The target is N-alpha-acetyltransferase 40 from Yarrowia.

Target sequence: MKISPEPYTADLYKLVRKNMKGMYEGSGMGWNRVDKIDEMEDEELAYHVARENGEMLGFVSFMHTVEDDVEVVYLYELQVAKGRQGHGVGKELMRVVIDEARACGRPIMLTVFLMNERAIGFYRRYGFERVGRGPQEGKRVRGWMQMRRDTRSD

Starting minibinder: ESRVERVFKKLVRRIRRFLMSEGMRLQRVDGSDDRYYADYDDGRLEIFIDYDRLELRVTIVADEEDPDLERIRAEIEEMADEILEELRR

The two are predicted to dock like this:
């Protein structure tokens, strides 16, 4: 397996749709093809794709951005093709993001659906913790949360 | 795609990410390319893009003042000022 930087392609969108559309709908975010493609075509996103014998096993996307005056690496997508899960693809893709964050001394932030327990468990194993303004009394309950990993103690 | 359209798409993407971090979902007004909204509790943010003036305006629609919505509007307006500055160069 090799992981290399690649440009956005429609195959990346198709993998996200296959893996995530049900969770978008079940979490109240909804699924809009045009808006999702527009999001994924953001020129600030870096894509790294894991391949074996030309076959895509998964990918990760992230960008450098600012959140509340703090520079972060924002992890947008980490997707593994079905049938390839449990073979260390997700681990190697996460390592790419962690290495990027270490090189610049920035924390990593992401958003994850609350119903996505597998992803939450995965992120916790890599040192992510829930952050941000969670639900407040009298406020609408959200189907997603933010998590952050500090890289300074690496 | 024009330069103006590209910069406003960038701004909308940034606003969508920010609102998502605040637990809000940015929705496009059906059939519109210049109007969005996001519901919050008993209130709403309404966003209008003025392509002629190169501005983005945020309106709070609520029966009572909501400090969270006021802060969120201020953050969006600051974000817009920064990103739309590109169009002034």
């Amino acid at each position: 397996m090799k992981i290399s930087p690649e440009p956005y392609t429609a195959d990346l969108y198709k993998l996200v749709r296959k893996n995530m559309k049900g969770m978008y709908e079940g979490s109240g975010m909804g699924w809009n093809r045009v808006d999702k493609i527009d999001e994924m075509e953001d020129e600030e996103l870096a894509y790294h794709v894991a391949r074996e014998n030309g076959e895509m096993l998964g990918f990760v996307s992230f960008m450098h951005t600012v959140e509340d005056d703090v520079e972060v690496v924002y992890l947008y997508e980490l997707q593994v093709a079905k049938g390839r899960q449990g073979h260390g693809v997700g681990k190697e893709l996460m390592r790419v993001v962690i290495d990027e964050a270490r090189a610049c001394g920035r924390p990593i932030m992401l958003t994850v659906f609350l119903m996505n327990e597998r992803a939450i468990g995965f992120y916790r194993r890599y040192g992510f913790e829930r952050v941000g303004r969670g639900p407040q009394e009298g406020k609408r309950v959200r189907g997603w949360m933010q998590m952050r990993r500090d890289t300074r103690s690496d | 795609e024009s330069r103006v359209e590209r910069v406003f798409k960038k701004l909308v993407r940034r606003i969508r990410r920010f609102l998502m971090s605040e637990g809000m979902r940015l929705q496009r007004v059906d059939g519109s390319d210049d109007r969005y909204y996001a519901d919050y509790d008993d209130g709403r943010l309404e966003i209008f893009i003025d392509y002629d003036r190169l501005e983005l305006r945020v309106t709070i629609v609520a029966d009572e003042e909501d400090p969270d919505l006021e802060r969120i509007r201020a953050e969006i307006e600051e974000m817009a000022d920064e990103i739309l500055e590109e169009l002034r160069r």

All structures and binding outcomes described here are computed, and none has been measured.

## Mutant 1

Lys10Leu + Asp39Glu is far inferior to the starting design by the score. Binder Lys10, in the first helix, originally forms a salt bridge with target Glu44, which leucine cannot do, while binder Asp39 only grazes target Arg140. The lost charge pair is a plausible cause, but the mutant cannot be docked reliably enough to tell.

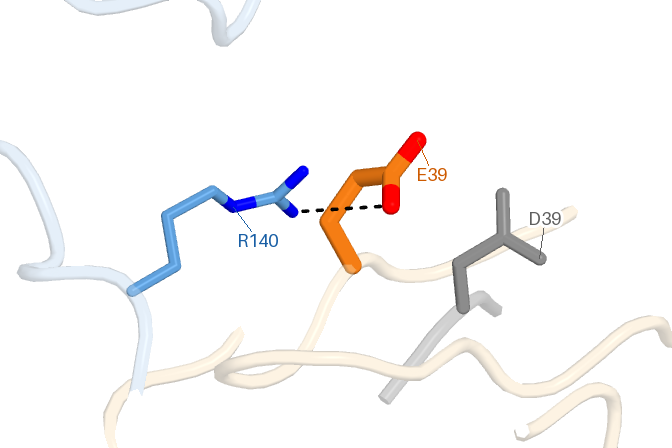
Asp39Glu near target Arg140, with the old side chain gray, the new one orange and target residues blue. In every panel, a dashed line is a polar contact in that particular model; the text goes by what most predictions agree on, which may be fewer bonds.

## Mutant 2

Asp66Pro + Glu75Tyr leaves the score essentially unchanged. Neither original residue has a lasting contact with the target. Pro66 adds none, and Tyr75, in the second helix, merely brushes target Asp68. The starting design remains the current lead.

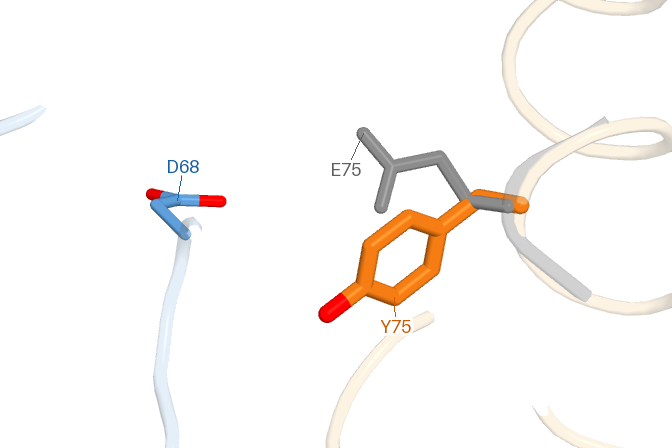
Glu75Tyr near target Asp68.

## Mutant 3

For Arg13Lys + Arg16His, the predicted effect is strongly negative. In the current lead, these first-helix arginines face an acidic patch: Arg13 pairs with target Asp42 and hydrogen-bonds to the backbone of target Asp38, while Arg16 pairs with target Asp35. Lysine offers fewer hydrogen bonds and histidine is mostly uncharged. Either could matter, and the model finds no dependable binding mode.

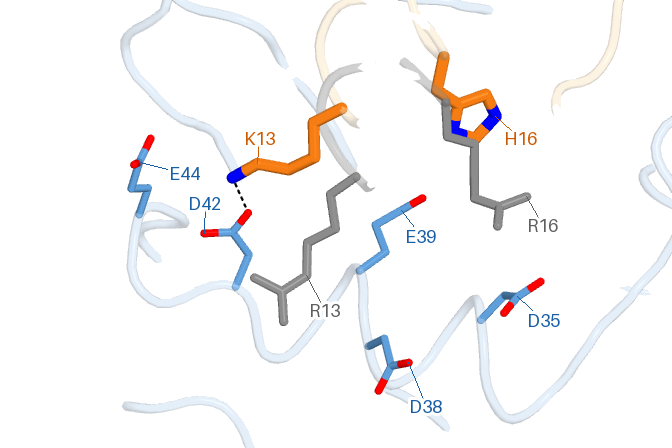
Arg13Lys + Arg16His opposite target Asp35, Asp38, Glu39, Asp42 and Glu44.

## Mutant 4

Phe8Ala + Asp41Gly + Leu54Lys scores about level with the current lead and is not kept. Binder positions 8 and 54 lie outside the interface. In a loop, Gly41 gives up the salt bridge from Asp41 to target Lys139, suggesting that this pair is dispensable.

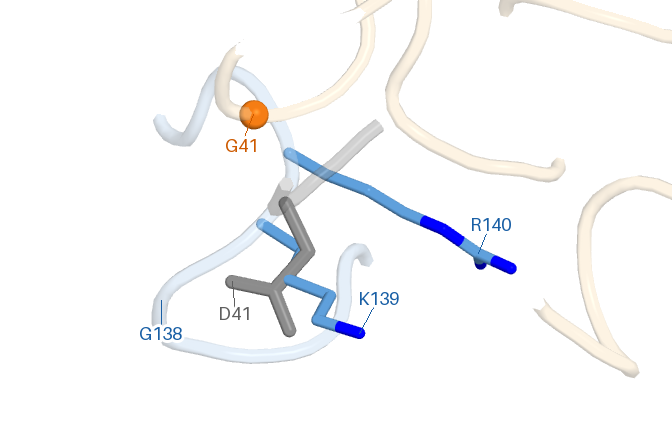
Asp41Gly beside target Gly138, Lys139 and Arg140.

## Mutant 5

Met20Phe + Asp41Glu + Asp68Glu has a large negative predicted effect. Binder Met20, in the first helix, nestles against target Met29, Thr111 and Trp144, where a rigid phenyl ring may not fit. The other substitutions lengthen acidic side chains near target Lys139 and Gln136. The mutant's placement is too uncertain to confirm any explanation.

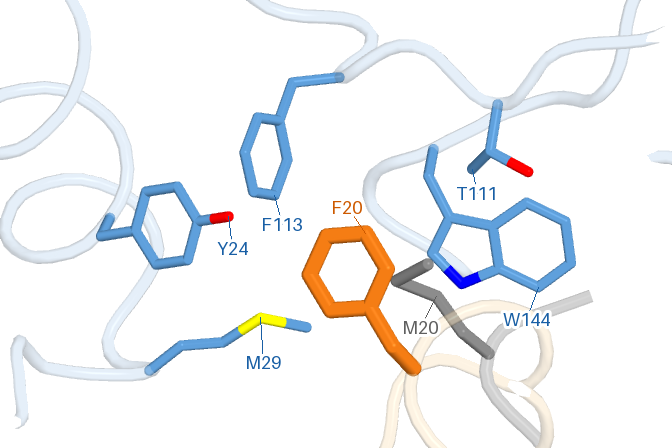
Met20Phe among target Tyr24, Met29, Thr111, Phe113 and Trp144.

## Mutant 6

Glu22Gln + Arg25Tyr + Asp41Gly is superior by the score and becomes the current lead. Binder Arg25 hydrogen-bonded to the backbone of target Gly28 and Met29; Tyr25 instead lies against target Met29 and Trp144, a nonpolar surface suited to an aromatic ring. Gln22 loses the salt bridge to target Arg133, and its backbone hydrogen bond moves from target Arg142 to Arg140. Gly41 again scarcely reaches target Lys139. The new packing may explain the gain, although it is not tested alone.

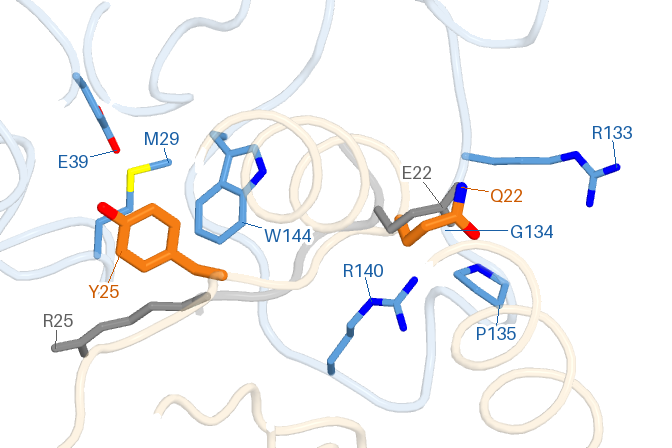
Arg25Tyr + Glu22Gln with target Met29, Arg133, Arg140 and Trp144.

## Mutant 7

Arg16Lys + Asp68Trp is inferior by the score. Binder Arg16 bridges target Asp35 and Glu39, whereas Lys16 retains only Glu39. Arginine's broad guanidinium group is probably better at engaging neighboring carboxylates together. Trp68 may also contribute, since it removes a charge and only skims target Gln136.

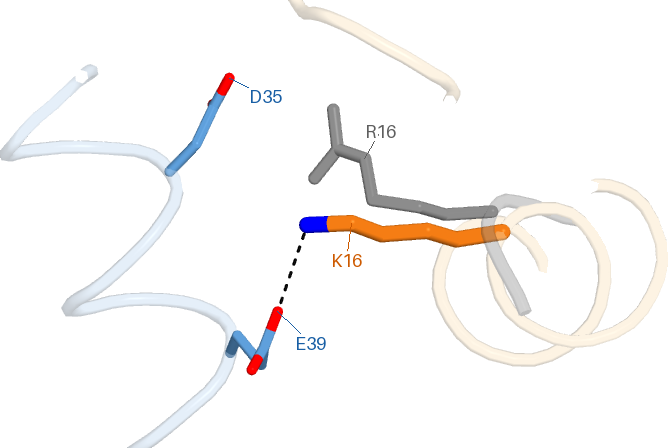
Arg16Lys facing target Asp35 and Glu39.

## Mutant 8

With Gly23Ala + Arg28Ala, the predicted effect is negative. Ala28 abandons the salt bridge that this binder loop made with target Asp35, and binder Arg16 loses its link to target Glu39. Position 23 stays in light contact with target Arg142 and Trp144. Weaker charge pairing is a likely cause, though replacing glycine could also strain the loop.

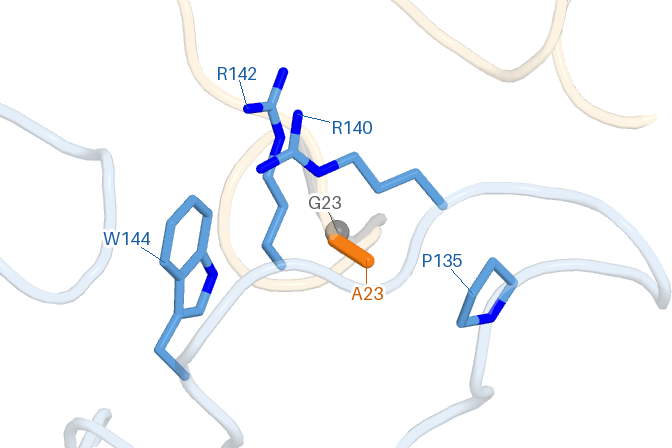
Gly23Ala near target Pro135, Arg140, Arg142 and Trp144.

## Mutant 9

Arg28Tyr + Tyr40Thr + Asp68Trp proves inferior to the current lead by the score. Tyr28 cannot replace the salt bridge to target Asp35, and binder Arg16 again loses target Glu39. On the first strand, Tyr40 rested against target Pro135, Lys139 and Arg140, a surface the small threonine hardly reaches. Trp68 now packs against target Gln136 and Lys139, apparently without making up for these losses.

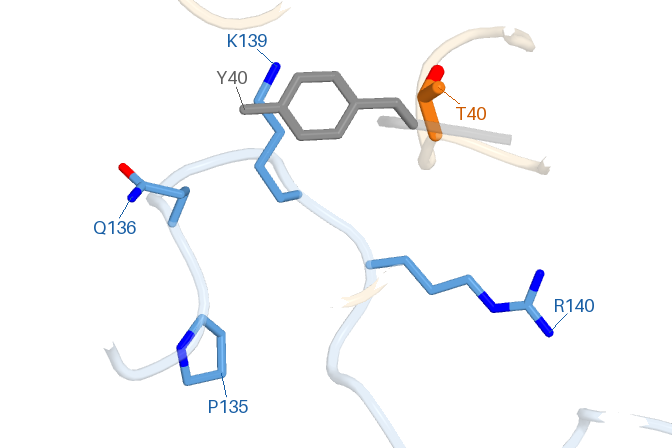
Tyr40Thr opposite target Pro135, Gln136, Lys139 and Arg140.

## Mutant 10

Gly41Asp + Asp68Glu is neutral by the score and is set aside. The restored Asp41 leans on target Lys139, Glu68 just reaches target Arg133, and binder Gly23 gains a backbone hydrogen bond to target Arg142. Tolerance of Glu68 here points to Phe20 or Glu41 as the problem in mutant 5.

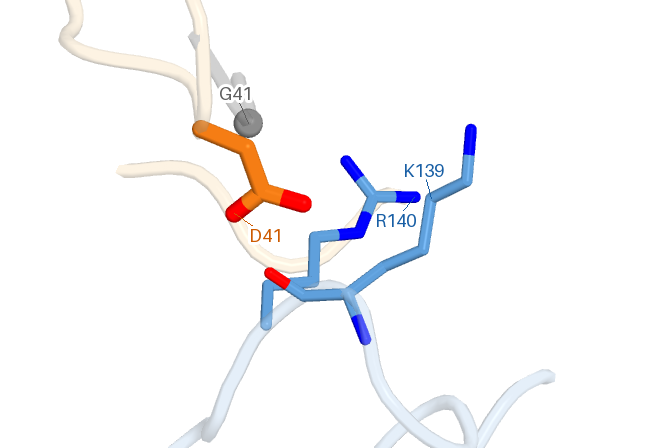
Gly41Asp beside target Lys139 and Arg140.

## Mutant 11

Arg13Asn + Asp39Pro has a positive predicted effect and takes over as the current lead. Asn13 keeps the hydrogen bond to the backbone of target Asp38, trades the salt bridge with target Asp42 for a hydrogen bond, and packs against target Glu39. Together with mutant 3, this suggests that well-placed hydrogen bonds matter more here than positive charge. Pro39 only grazes target Lys139, while binder Asp68 gains a salt bridge to target Arg140. Either substitution could supply the benefit.

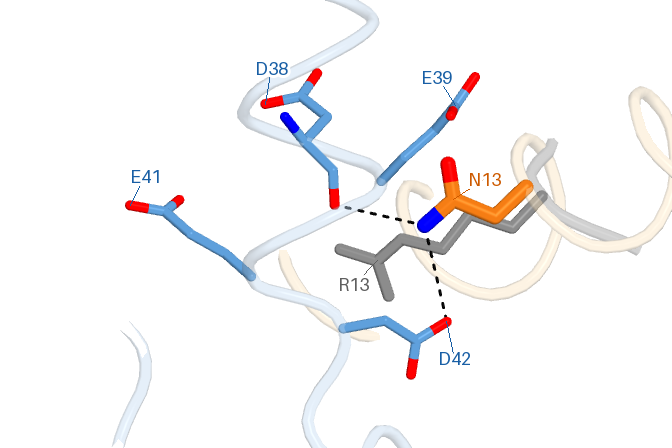
Arg13Asn with target Asp38, Glu39, Glu41 and Asp42.

## Mutant 12

Met20Leu alone is superior by the score and is carried forward. Leu20 preserves the contact with target Met29 and the backbone hydrogen bond to target Trp144, but now packs against Trp144 instead of Thr111. Binder Arg17 gains contacts with target Thr65 and Tyr76, and an unfavorable approach of binder Arg71 to target Arg133 disappears, although binder Arg16 loses target Glu39. Compact, branched leucine seems to fit this hydrophobic site better than flexible methionine or, possibly, bulky phenylalanine.

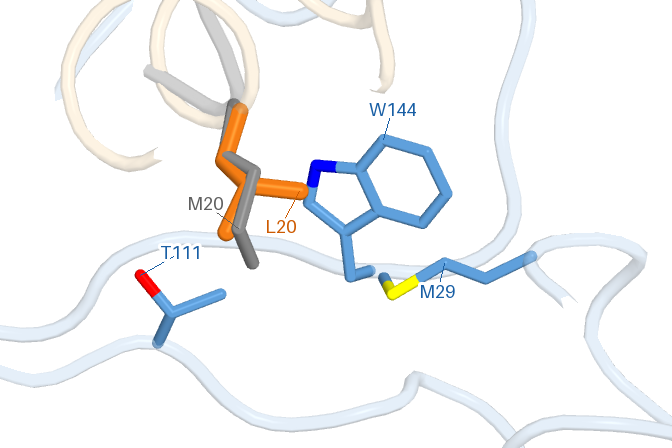
Met20Leu among target Met29, Thr111 and Trp144.

## Mutant 13

The predicted effect of Arg28Gln + Asp66Asn is sharply negative. Each substitution neutralizes a loop charge that forms salt bridges in the current lead: Arg28 with target Asp35 and Asp38, and Asp66 with target Lys139. Gln28 still touches target Asp35, but Asn66 has no lasting partner. Binder Asn13 also loses its hydrogen bond to the target backbone. Every replacement of Arg28 so far accompanies a decline, which suggests that its charge matters, though none is isolated.

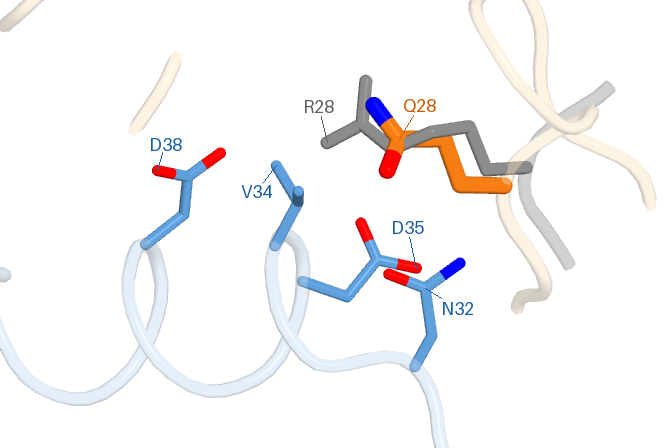
Arg28Gln near target Asn32, Val34, Asp35 and Asp38.

## Mutant 14

Tyr36Trp + Tyr40Leu, both on the first strand, is superior by the score and becomes the current lead. Tyr36 only brushed target Asp35, whereas Trp36 hydrogen-bonds to it, as an indole NH can. Leu40 maintains the packing against target Lys139 and Arg140 that threonine largely lost, suggesting a need for nonpolar bulk rather than a ring. Binder Arg28 also settles against target Val34, although binder Glu1 comes close to the like-charged target Glu41.

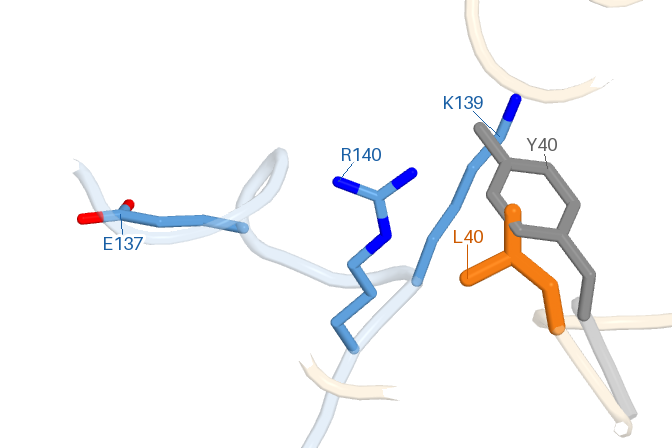
Tyr40Leu against target Glu137, Lys139 and Arg140.

## Mutant 15

Leu56Ile + Glu65Pro makes no appreciable difference to the score and is not retained. Neither binder position holds a target contact before or after. Elsewhere, binder Arg17 gains a hydrogen bond to the backbone of target Val66, while binder Trp36 and Gly41 lose theirs to target Asp35 and Lys139.

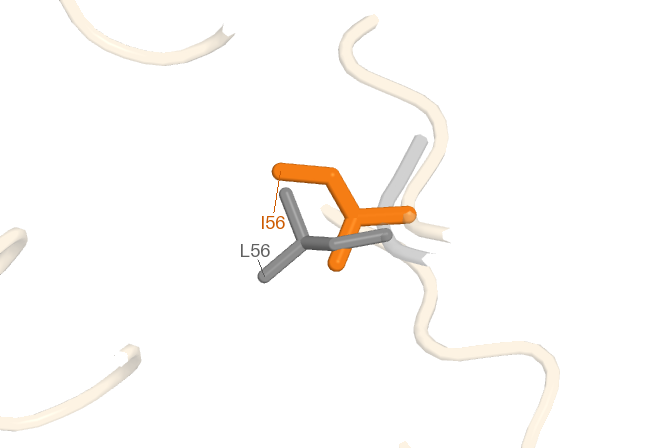
Leu56Ile, with no target residue close enough to be drawn.

## The resulting design

Mutant 14 is the best design overall, far superior to the start by the score and with a confidently predicted interface. It carries Arg13Asn + Met20Leu + Glu22Gln + Arg25Tyr + Tyr36Trp + Asp39Pro + Tyr40Leu + Asp41Gly.

Final sequence: ESRVERVFKKLVNRIRRFLLSQGMYLQRVDGSDDRWYAPLGDGRLEIFIDYDRLELRVTIVADEEDPDLERIRAEIEEMADEILEELRR

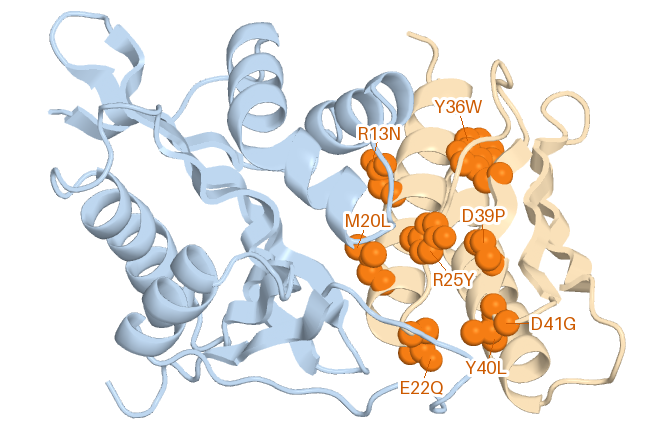
The final complex, with the target pale blue, the binder pale orange and side chains that differ from the start as orange spheres.

## What the target wants

The predictions favor hydrophobic packing against target Met29 and Trp144, supplied by leucine at binder position 20 and tyrosine at 25. Only the leucine is supported by a single substitution.

Along the target's acidic stretch from Asp35 to Glu44, they favor basic residues and hydrogen-bond donors: binder Arg16, Arg28 and Trp36 around target Asp35, Asn13 at target Asp38 and Asp42, and Lys10 beside target Glu44. Binder Arg17, never varied, engages target Thr65, Glu67, Tyr74 and Tyr76. The target's basic loop at Lys139 and Arg140 suits a sizable nonpolar residue at binder position 40, with Asp66 and Asp68 providing opposite charges.

Changes to avoid, judging from combined substitutions, are replacing binder Arg16 or Arg28, removing the charge of Lys10, and introducing phenylalanine at 20, threonine at 40 or tryptophan at 68. Substitutions away from the interface bring no predicted gain.